The site on the Internalin G-like protein from Hathewaya histolytica posed a problem of mixed chemistry: aromatic and aliphatic side chains on its strands lay among loops rich in arginine, lysine and asparagine. A binder had to cover the greasy surface while satisfying the polar groups around it. The structures and binding outcomes described here were all computed, and none was measured.

Target: MDWRYIENAKLKEFNFISKKIIDNDITVYTKMPNLEILQFPSNFYTTEQITWLVAKLPNVRGYALRPYIYFERKNGDEFASTLICGKRKPFIYHVDDKQKRRIQRCILKFNDLVDKYRNNPTIIPPT

Starting 76-residue minibinder: RRNLMDAALSVLNSFAPPDYTFRQPEDEENLSDEELRDIAFAAAEYLVMEKGEETGASDEEIYRAVSNALSKAEAQ

This is the structural model for those sequences.
């Protein structure tokens, strides 16, 4: 779906979790003045792209517009995972301290990138 | 609030293989509706990415079912 045709609508929510997007141009969301909610699978965009969106769209909410999401599940002895937004393989299992430190590093990198894009508004948007 | 997560978990667990169960967050009463929605979508993404072949459902089916369940629960 080429979502450039959605701009200028009185759209308060753009949700394409159930649809595939074929266009990598993330700048179109900044042209939607009424946008409040943006939903996409966390591995659809890269960490660079997501952190740029977070920096440019501070009043827009979405489940992937954050460093991580912790959730609980049961699979034999496994009860928890952390989704790291912007990774091709986003799920890290809570199996040991090494994986917990890996999660922390990913969160720090995410936050550092958001700060970079906030402090440098002329950086060319990532592709 | 509890109704929102119950609705999402019912849908998620209907897709999950028999030995996989999504659980209520331990601190559910301290989470906002937004945080609960985010957890539901993260669990949906988990099914899509990690268990997709075992569910017998397409990515779109899983995401749409969760989104619809959350919207229906919020309308009440």
């Amino acid at each position: 779906m080429d979502w450039r045709y959605i701009e200028n609508a009185k759209l308060k929510e753009f949700n394409f979790i159930s649809k595939k997007i074929i266009d990598n141009d993330i700048t179109v969301y900044t042209k939607m003045p009424n946008l409040e909610i943006l939903q996409f699978p966390s591995n659809f965009y890269t960490t660079e792209q997501i952190t740029w969106l977070v920096a440019k769209l501070p009043n827009v909410r979405g489940y992937a517009l954050r460093p991580y999401i912790y959730f609980e599940r049961k699979n034999g002895d496994e009860f928890a995972s952390t989704l790291i937004c912007g990774k091709r393989k986003p799920f890290i299992y809570h199996v040991d301290d090494k994986q917990k430190r890996r999660i922390q590093r990913c969160i720090l990198k995410f936050n550092d990138l958001v700060d970079k894009y906030r402090n440098n508004p002329t950086i060319i948007p990532p592709t | 609030r509890r109704n929102l997560m119950d609705a999402a978990l019912s849908v998620l667990n209907s897709f999950a293989p028999p030995d996989y169960t999504f659980r209520q967050p331990e601190d559910e009463e301290n989470l906002s509706d937004e945080e609960l929605r985010d957890i539901a979508f993260a669990a949906a993404e988990y099914l899509v990415m990690e268990k997709g072949e075992e569910t017998g459902a397409s990515d779109e089916e899983i995401y749409r079912a969760v989104s619809n369940a959350l919207s229906k629960a919020e309308a009440q």

The binder met the site mainly through its second helix and the preceding loop. Each mutant was compared with the template, the best design up to that point.

## Mutant 1

Y20V+Q24P was predicted to be helpful. In the binder's loop, valine kept tyrosine's contact with target N75, and proline, like glutamine, only grazed target E72. Binder I39 and A42 gained packing against target F71, although Y46 lost its hydrogen bond to target R73. Proline may have stiffened the loop, but neither replacement was tested alone. Both entered the template.

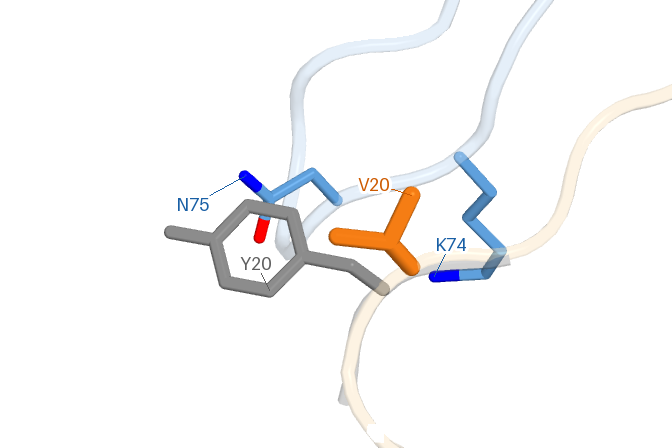
Y20V near target K74 and N75, with the old side chain gray, the new one orange and target residues blue, as in all close-ups. The close-ups each come from a single predicted structure, whose polar contacts are dashed; a bond that most other predictions lack is treated as absent in the text.

## Mutant 2

Predicted affinity decreased sharply with A42E+Y46F, and no reliable pose emerged. On helix 2, A42 had nestled against target I69, F71 and L83, an awkward place for a charge. Phenylalanine also lacked the hydroxyl with which Y46 could hydrogen-bond to target N75.

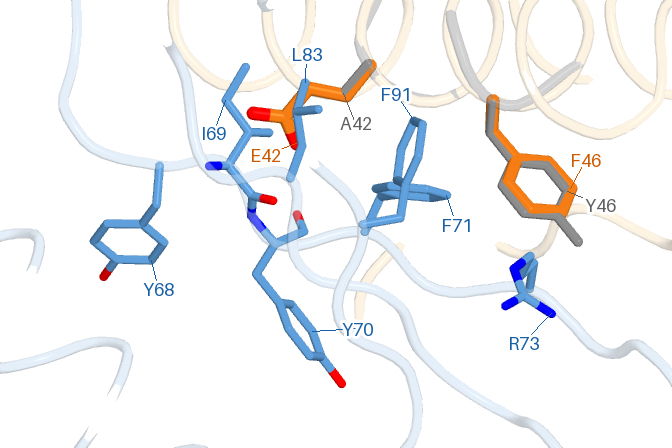
A42E+Y46F, overlaid on the template's pose, near target I69, F71, L83 and F91.

## Mutant 3

A42G+E60Q sent computed binding far down, leaving the pose uncertain. E60, on helix 3, had made no lasting contact, so suspicion fell on glycine, which removed a packing methyl group and tends to destabilize helices.

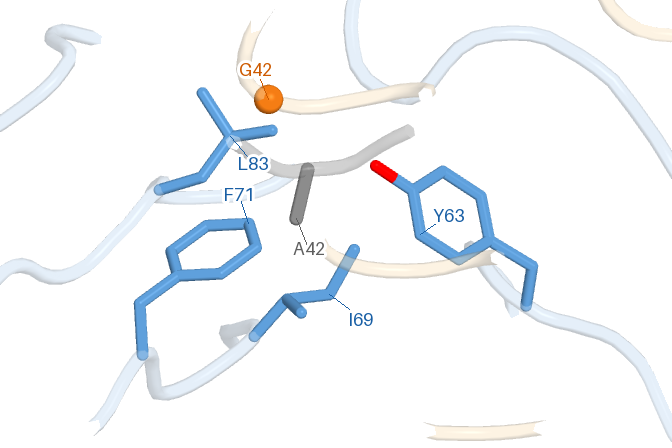
A42G beside target Y63, I69, F71 and L83.

## Mutant 4

F41S+E45Y was predicted to be very harmful, with no dependable placement of the binder. On helix 2, F41 had leaned on target Y63, while E45 had hydrogen-bonded to that tyrosine and to the side chain and backbone of target S42. Serine offered little packing surface, and tyrosine probably could not reproduce the carboxylate's bonds.

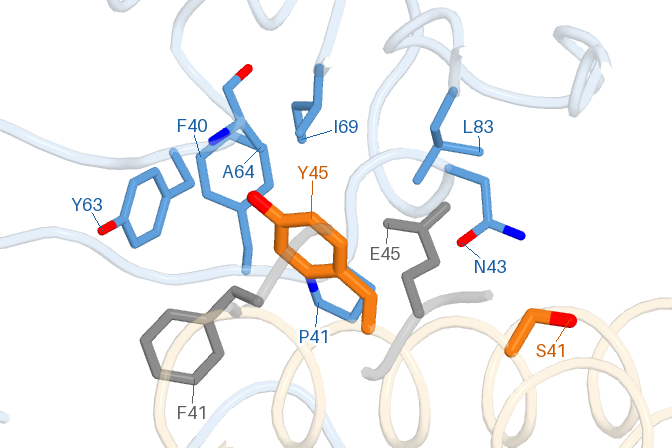
F41S+E45Y near target P41, Y63 and L83.

## Mutant 5

With F22N+E26H, computed binding went down steeply and the pose became unreliable. In the binder's loop, F22 had rested against target F71 and R73, a role poorly suited to a small amide. Histidine removed E26's like-charge pairing with target E72, but any relief was evidently insufficient.

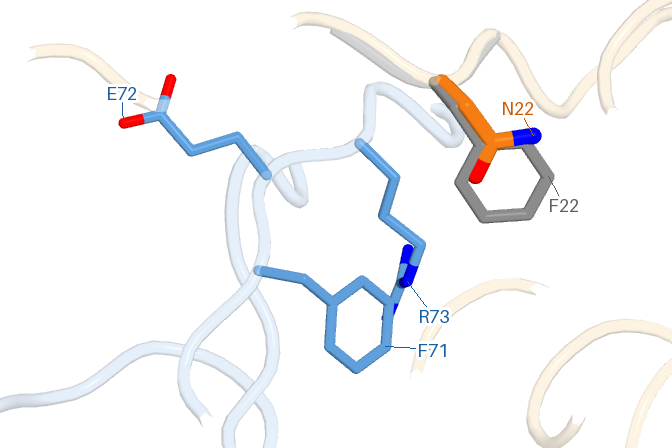
F22N, overlaid on the template's pose, near target F71, E72 and R73.

## Mutant 6

A42M+Y63F caused a large decrease in predicted affinity, and no trustworthy complex formed. Methionine suited the greasy character of target I69, F71 and L83 but may have been too long for alanine's space. The helix 3 replacement kept a ring where binder Y63 had touched target I17.

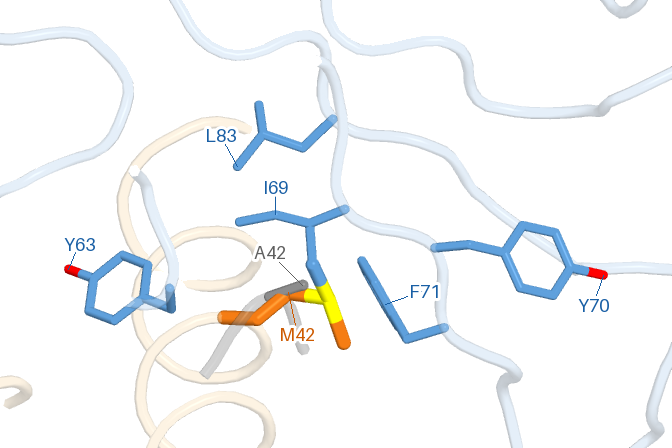
A42M among target I69, F71 and L83.

## Mutant 7

E34R+F41Q was predicted to be strongly harmful, and the binder's position was unresolved. Arginine put a positive charge where E34, on helix 2, had formed a salt bridge with target R61. Glutamine removed the ring that had packed against target Y63. Either loss could have mattered.

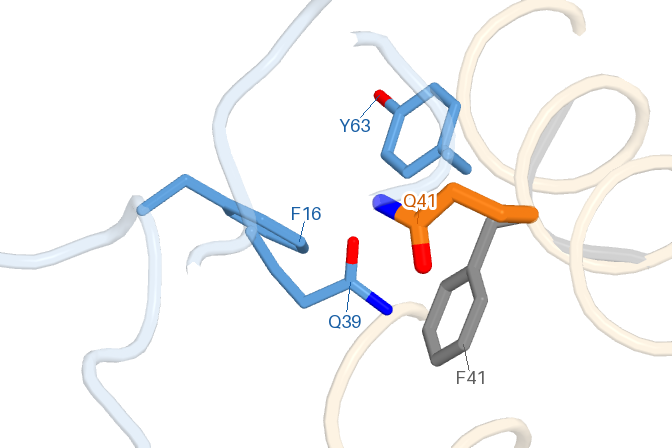
F41Q, overlaid on the template's pose, near target F16, Q39 and Y63.

## Mutant 8

Computed binding fell heavily for D38E+Y63F, again without a credible pose. D38, on helix 2, had touched target Y63 and paired with target R66. Glutamate kept the charge, so its extra length may have been the problem, although binder Y63F also accompanied it.

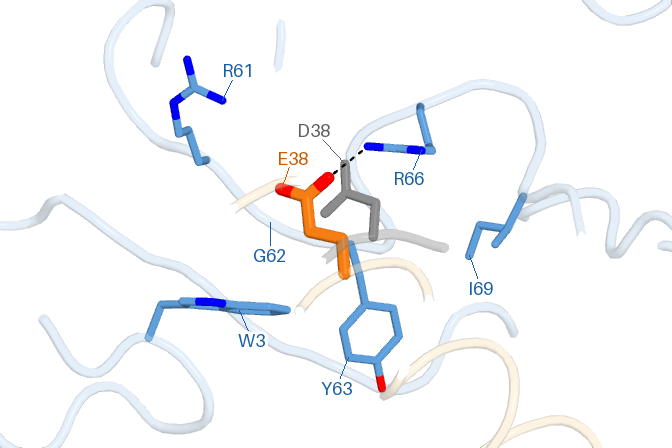
D38E near target R61, Y63 and R66.

## Mutant 9

P24M+E45Y greatly decreased predicted affinity and gave no settled pose. Binder P24 had only brushed target E72, whereas E45 had bonded to target S42 and Y63. A second setback with tyrosine pointed toward position 45, though losing proline could also have loosened the loop.

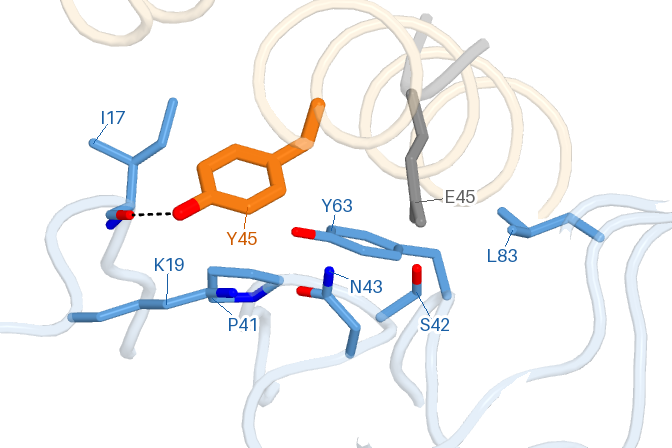
E45Y near target P41, S42, Y63 and L83.

## Mutant 10

For E45R+E50D, the prediction was very harmful, with the binding mode unclear. Arginine brought hydrogen-bond donors where glutamate had supplied acceptors for target S42 and Y63. Farther along helix 2, aspartate may have been too short to keep E50's bond to target Y93.

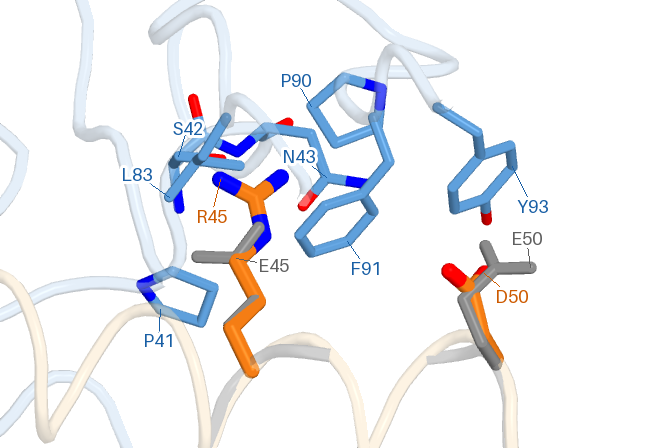
E45R+E50D, overlaid on the template's pose, near target S42, F91 and Y93.

## Mutant 11

Predicted affinity increased with E35D+M49Q. On helix 2, E35 had lacked a steady partner, but aspartate formed a salt bridge with target R66. Glutamine traded methionine's packing on target N43, P90 and F91 for a hydrogen bond to N43. Either new polar pairing could have contributed, and both replacements were carried forward.

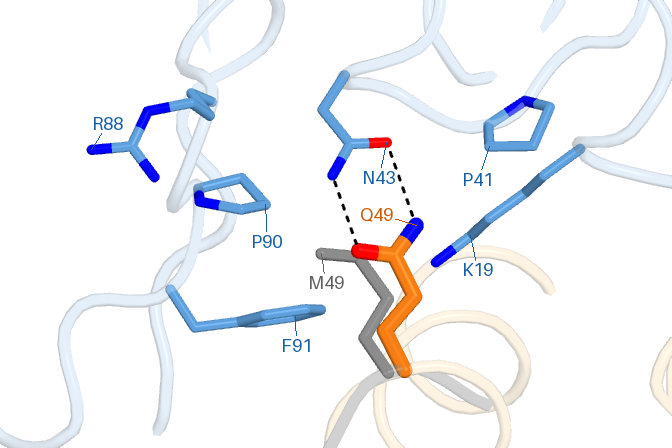
M49Q near target N43, P90 and F91.

## Mutant 12

R37V+Q49W drove computed binding far down. Valine removed a like charge near target R61 but made no steady contact, and it is a poorer helix former. Tryptophan packed on target N43 and F91 at the expense of the hydrogen bond to N43, suggesting that bulk was a poor substitute there.

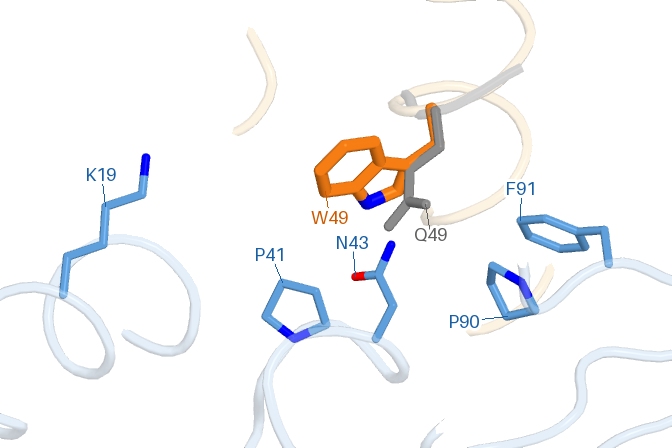
Q49W near target N43 and F91.

## Mutant 13

Y46W+Y63F was predicted to be helpful. Tryptophan retained tyrosine's packing on target F71, R73 and F91, reached target N75 and hydrogen-bonded to target Y93. Its broad ring and NH seemed suited to this partly polar patch. Binder F63 still touched target I17, and D19 gained a backbone hydrogen bond to target N75. Both replacements joined the template, making Y63F a less likely sole cause of the earlier setbacks.

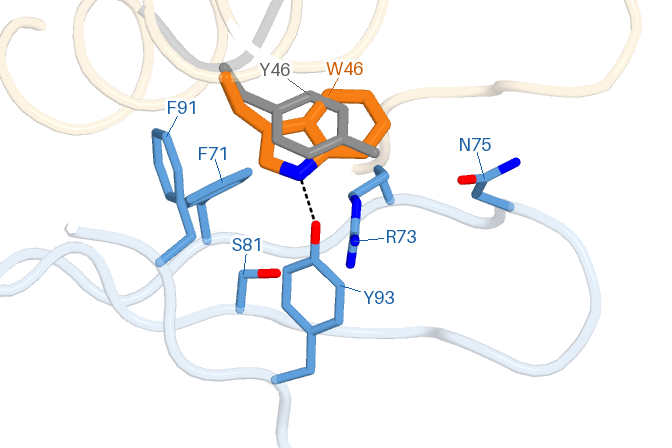
Y46W among target F71, R73, N75, F91 and Y93.

## Mutant 14

E34D+A42V markedly decreased predicted affinity. Aspartate preserved the salt bridge to target R61, and valine kept alanine's partners while adding target Y63. These contacts did not explain the drop. Valine's branching may have nudged the helix, since binder D38 lost its packing on target I69.

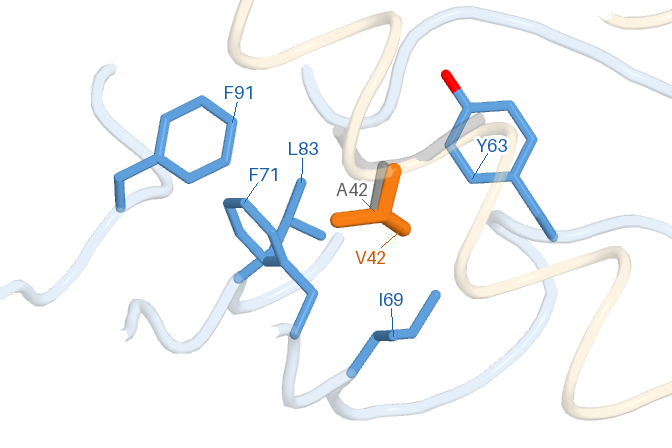
A42V among target Y63, I69, F71 and L83.

## Mutant 15

Computed binding went down substantially with T21W+W46I. In the loop, tryptophan kept the backbone bond to target K74 and added packing there. Isoleucine touched target F71, L83 and F91 but gave up R73, N75 and the bond to Y93, suggesting that hydrophobicity alone was insufficient at binder position 46.

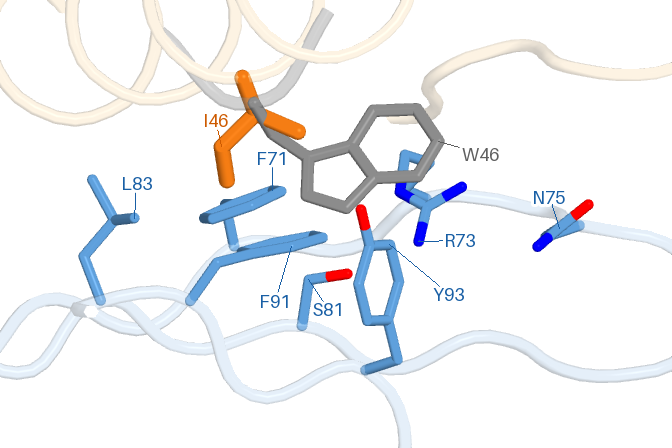
W46I near target F71, L83, F91 and Y93.

## Mutant 16

E45Q+F63Q was predicted to be highly harmful. Q45 kept the hydrogen bonds to target S42 and Y63 but lost packing on target P41, S42 and F91, and a neutral amide probably made weaker bonds. Binder Q63 still touched target I17, though with a less hydrophobic surface.

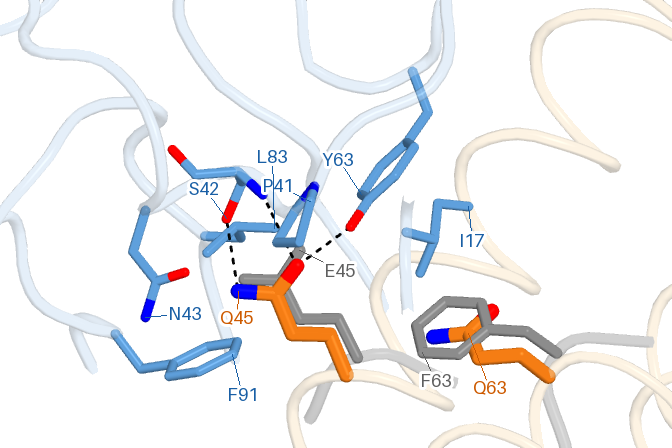
E45Q+F63Q near target I17, S42 and Y63.

## Mutant 17

Predicted affinity decreased steeply for F22L+K51Y. Leucine touched target F71 instead of R73, giving up a ring-against-arginine contact. On helix 2, tyrosine hydrogen-bonded to target N75, which lysine had scarcely reached, but binder D19 lost its bonds to that asparagine, possibly through competition.

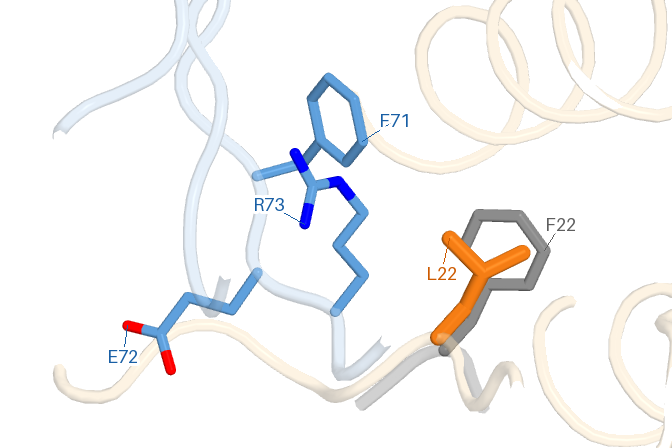
F22L near target F71 and R73.

## Mutant 18

F22Y+A43Y pushed computed binding far down. The pose shifted: binder Y22 packed on target F79 instead of R73, and D19 and V20 lost target N75. Y43 touched target F71 as alanine had, but its bulk may have displaced the loop.

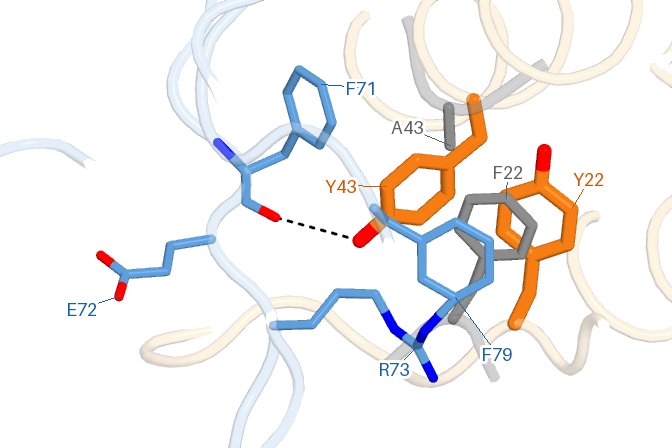
F22Y+A43Y near target F71, R73 and F79.

## Mutant 19

K51R+E60L was predicted to be harmless, leaving computed binding about level. Arginine, like lysine, hardly reached target N75. Leucine packed on target F16, where glutamate had only skimmed target S18, but losses such as binder W46's contact with target N75 may have offset this. The template was unchanged.

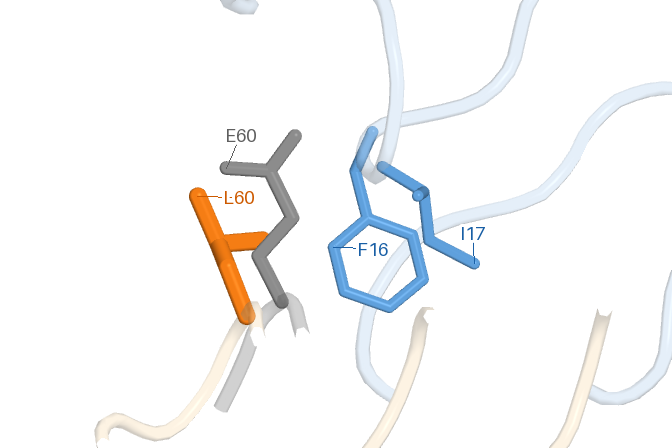
E60L near target F16 and I17.

## What the predictions favored

The best design was mutant 13, carrying Y20V+Q24P+E35D+Y46W+Q49M's reverse, M49Q, together with Y63F. Its modelled interface was confident, and its predicted affinity was far above that of the start.

Final sequence: RRNLMDAALSVLNSFAPPDVTFRPPEDEENLSDEDLRDIAFAAAEWLVQEKGEETGASDEEIFRAVSNALSKAEAQ

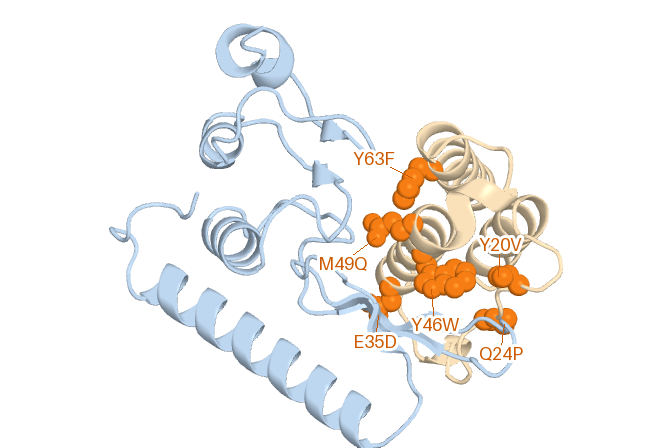
The final complex, with the target pale blue, the binder pale orange and side chains that differ from the start as orange spheres.

Because replacements came in pairs, preferences at single positions remained inferences. The predictions favored a helix with alanine at 42 against target I69, F71 and L83, glutamate at 45 for target S42 and Y63, and tryptophan at 46 spanning target F71, R73, F91 and Y93. Around this core, they favored acidic residues at binder 34, 35 and 38 facing target R61 and R66, phenylalanine at 41 against target Y63, glutamine at 49 for target N43 and glutamate at 50 for target Y93. The binder's loop fared best with F22 against target R73 and backbone bonds to target E72, K74 and N75.

The models argued against resizing or charging binder A42, replacing E45 even with its amide, removing the rings at 22, 41 or 46, and adding bulk at 43 or 49. New peripheral contacts did not make up for disturbing these positions.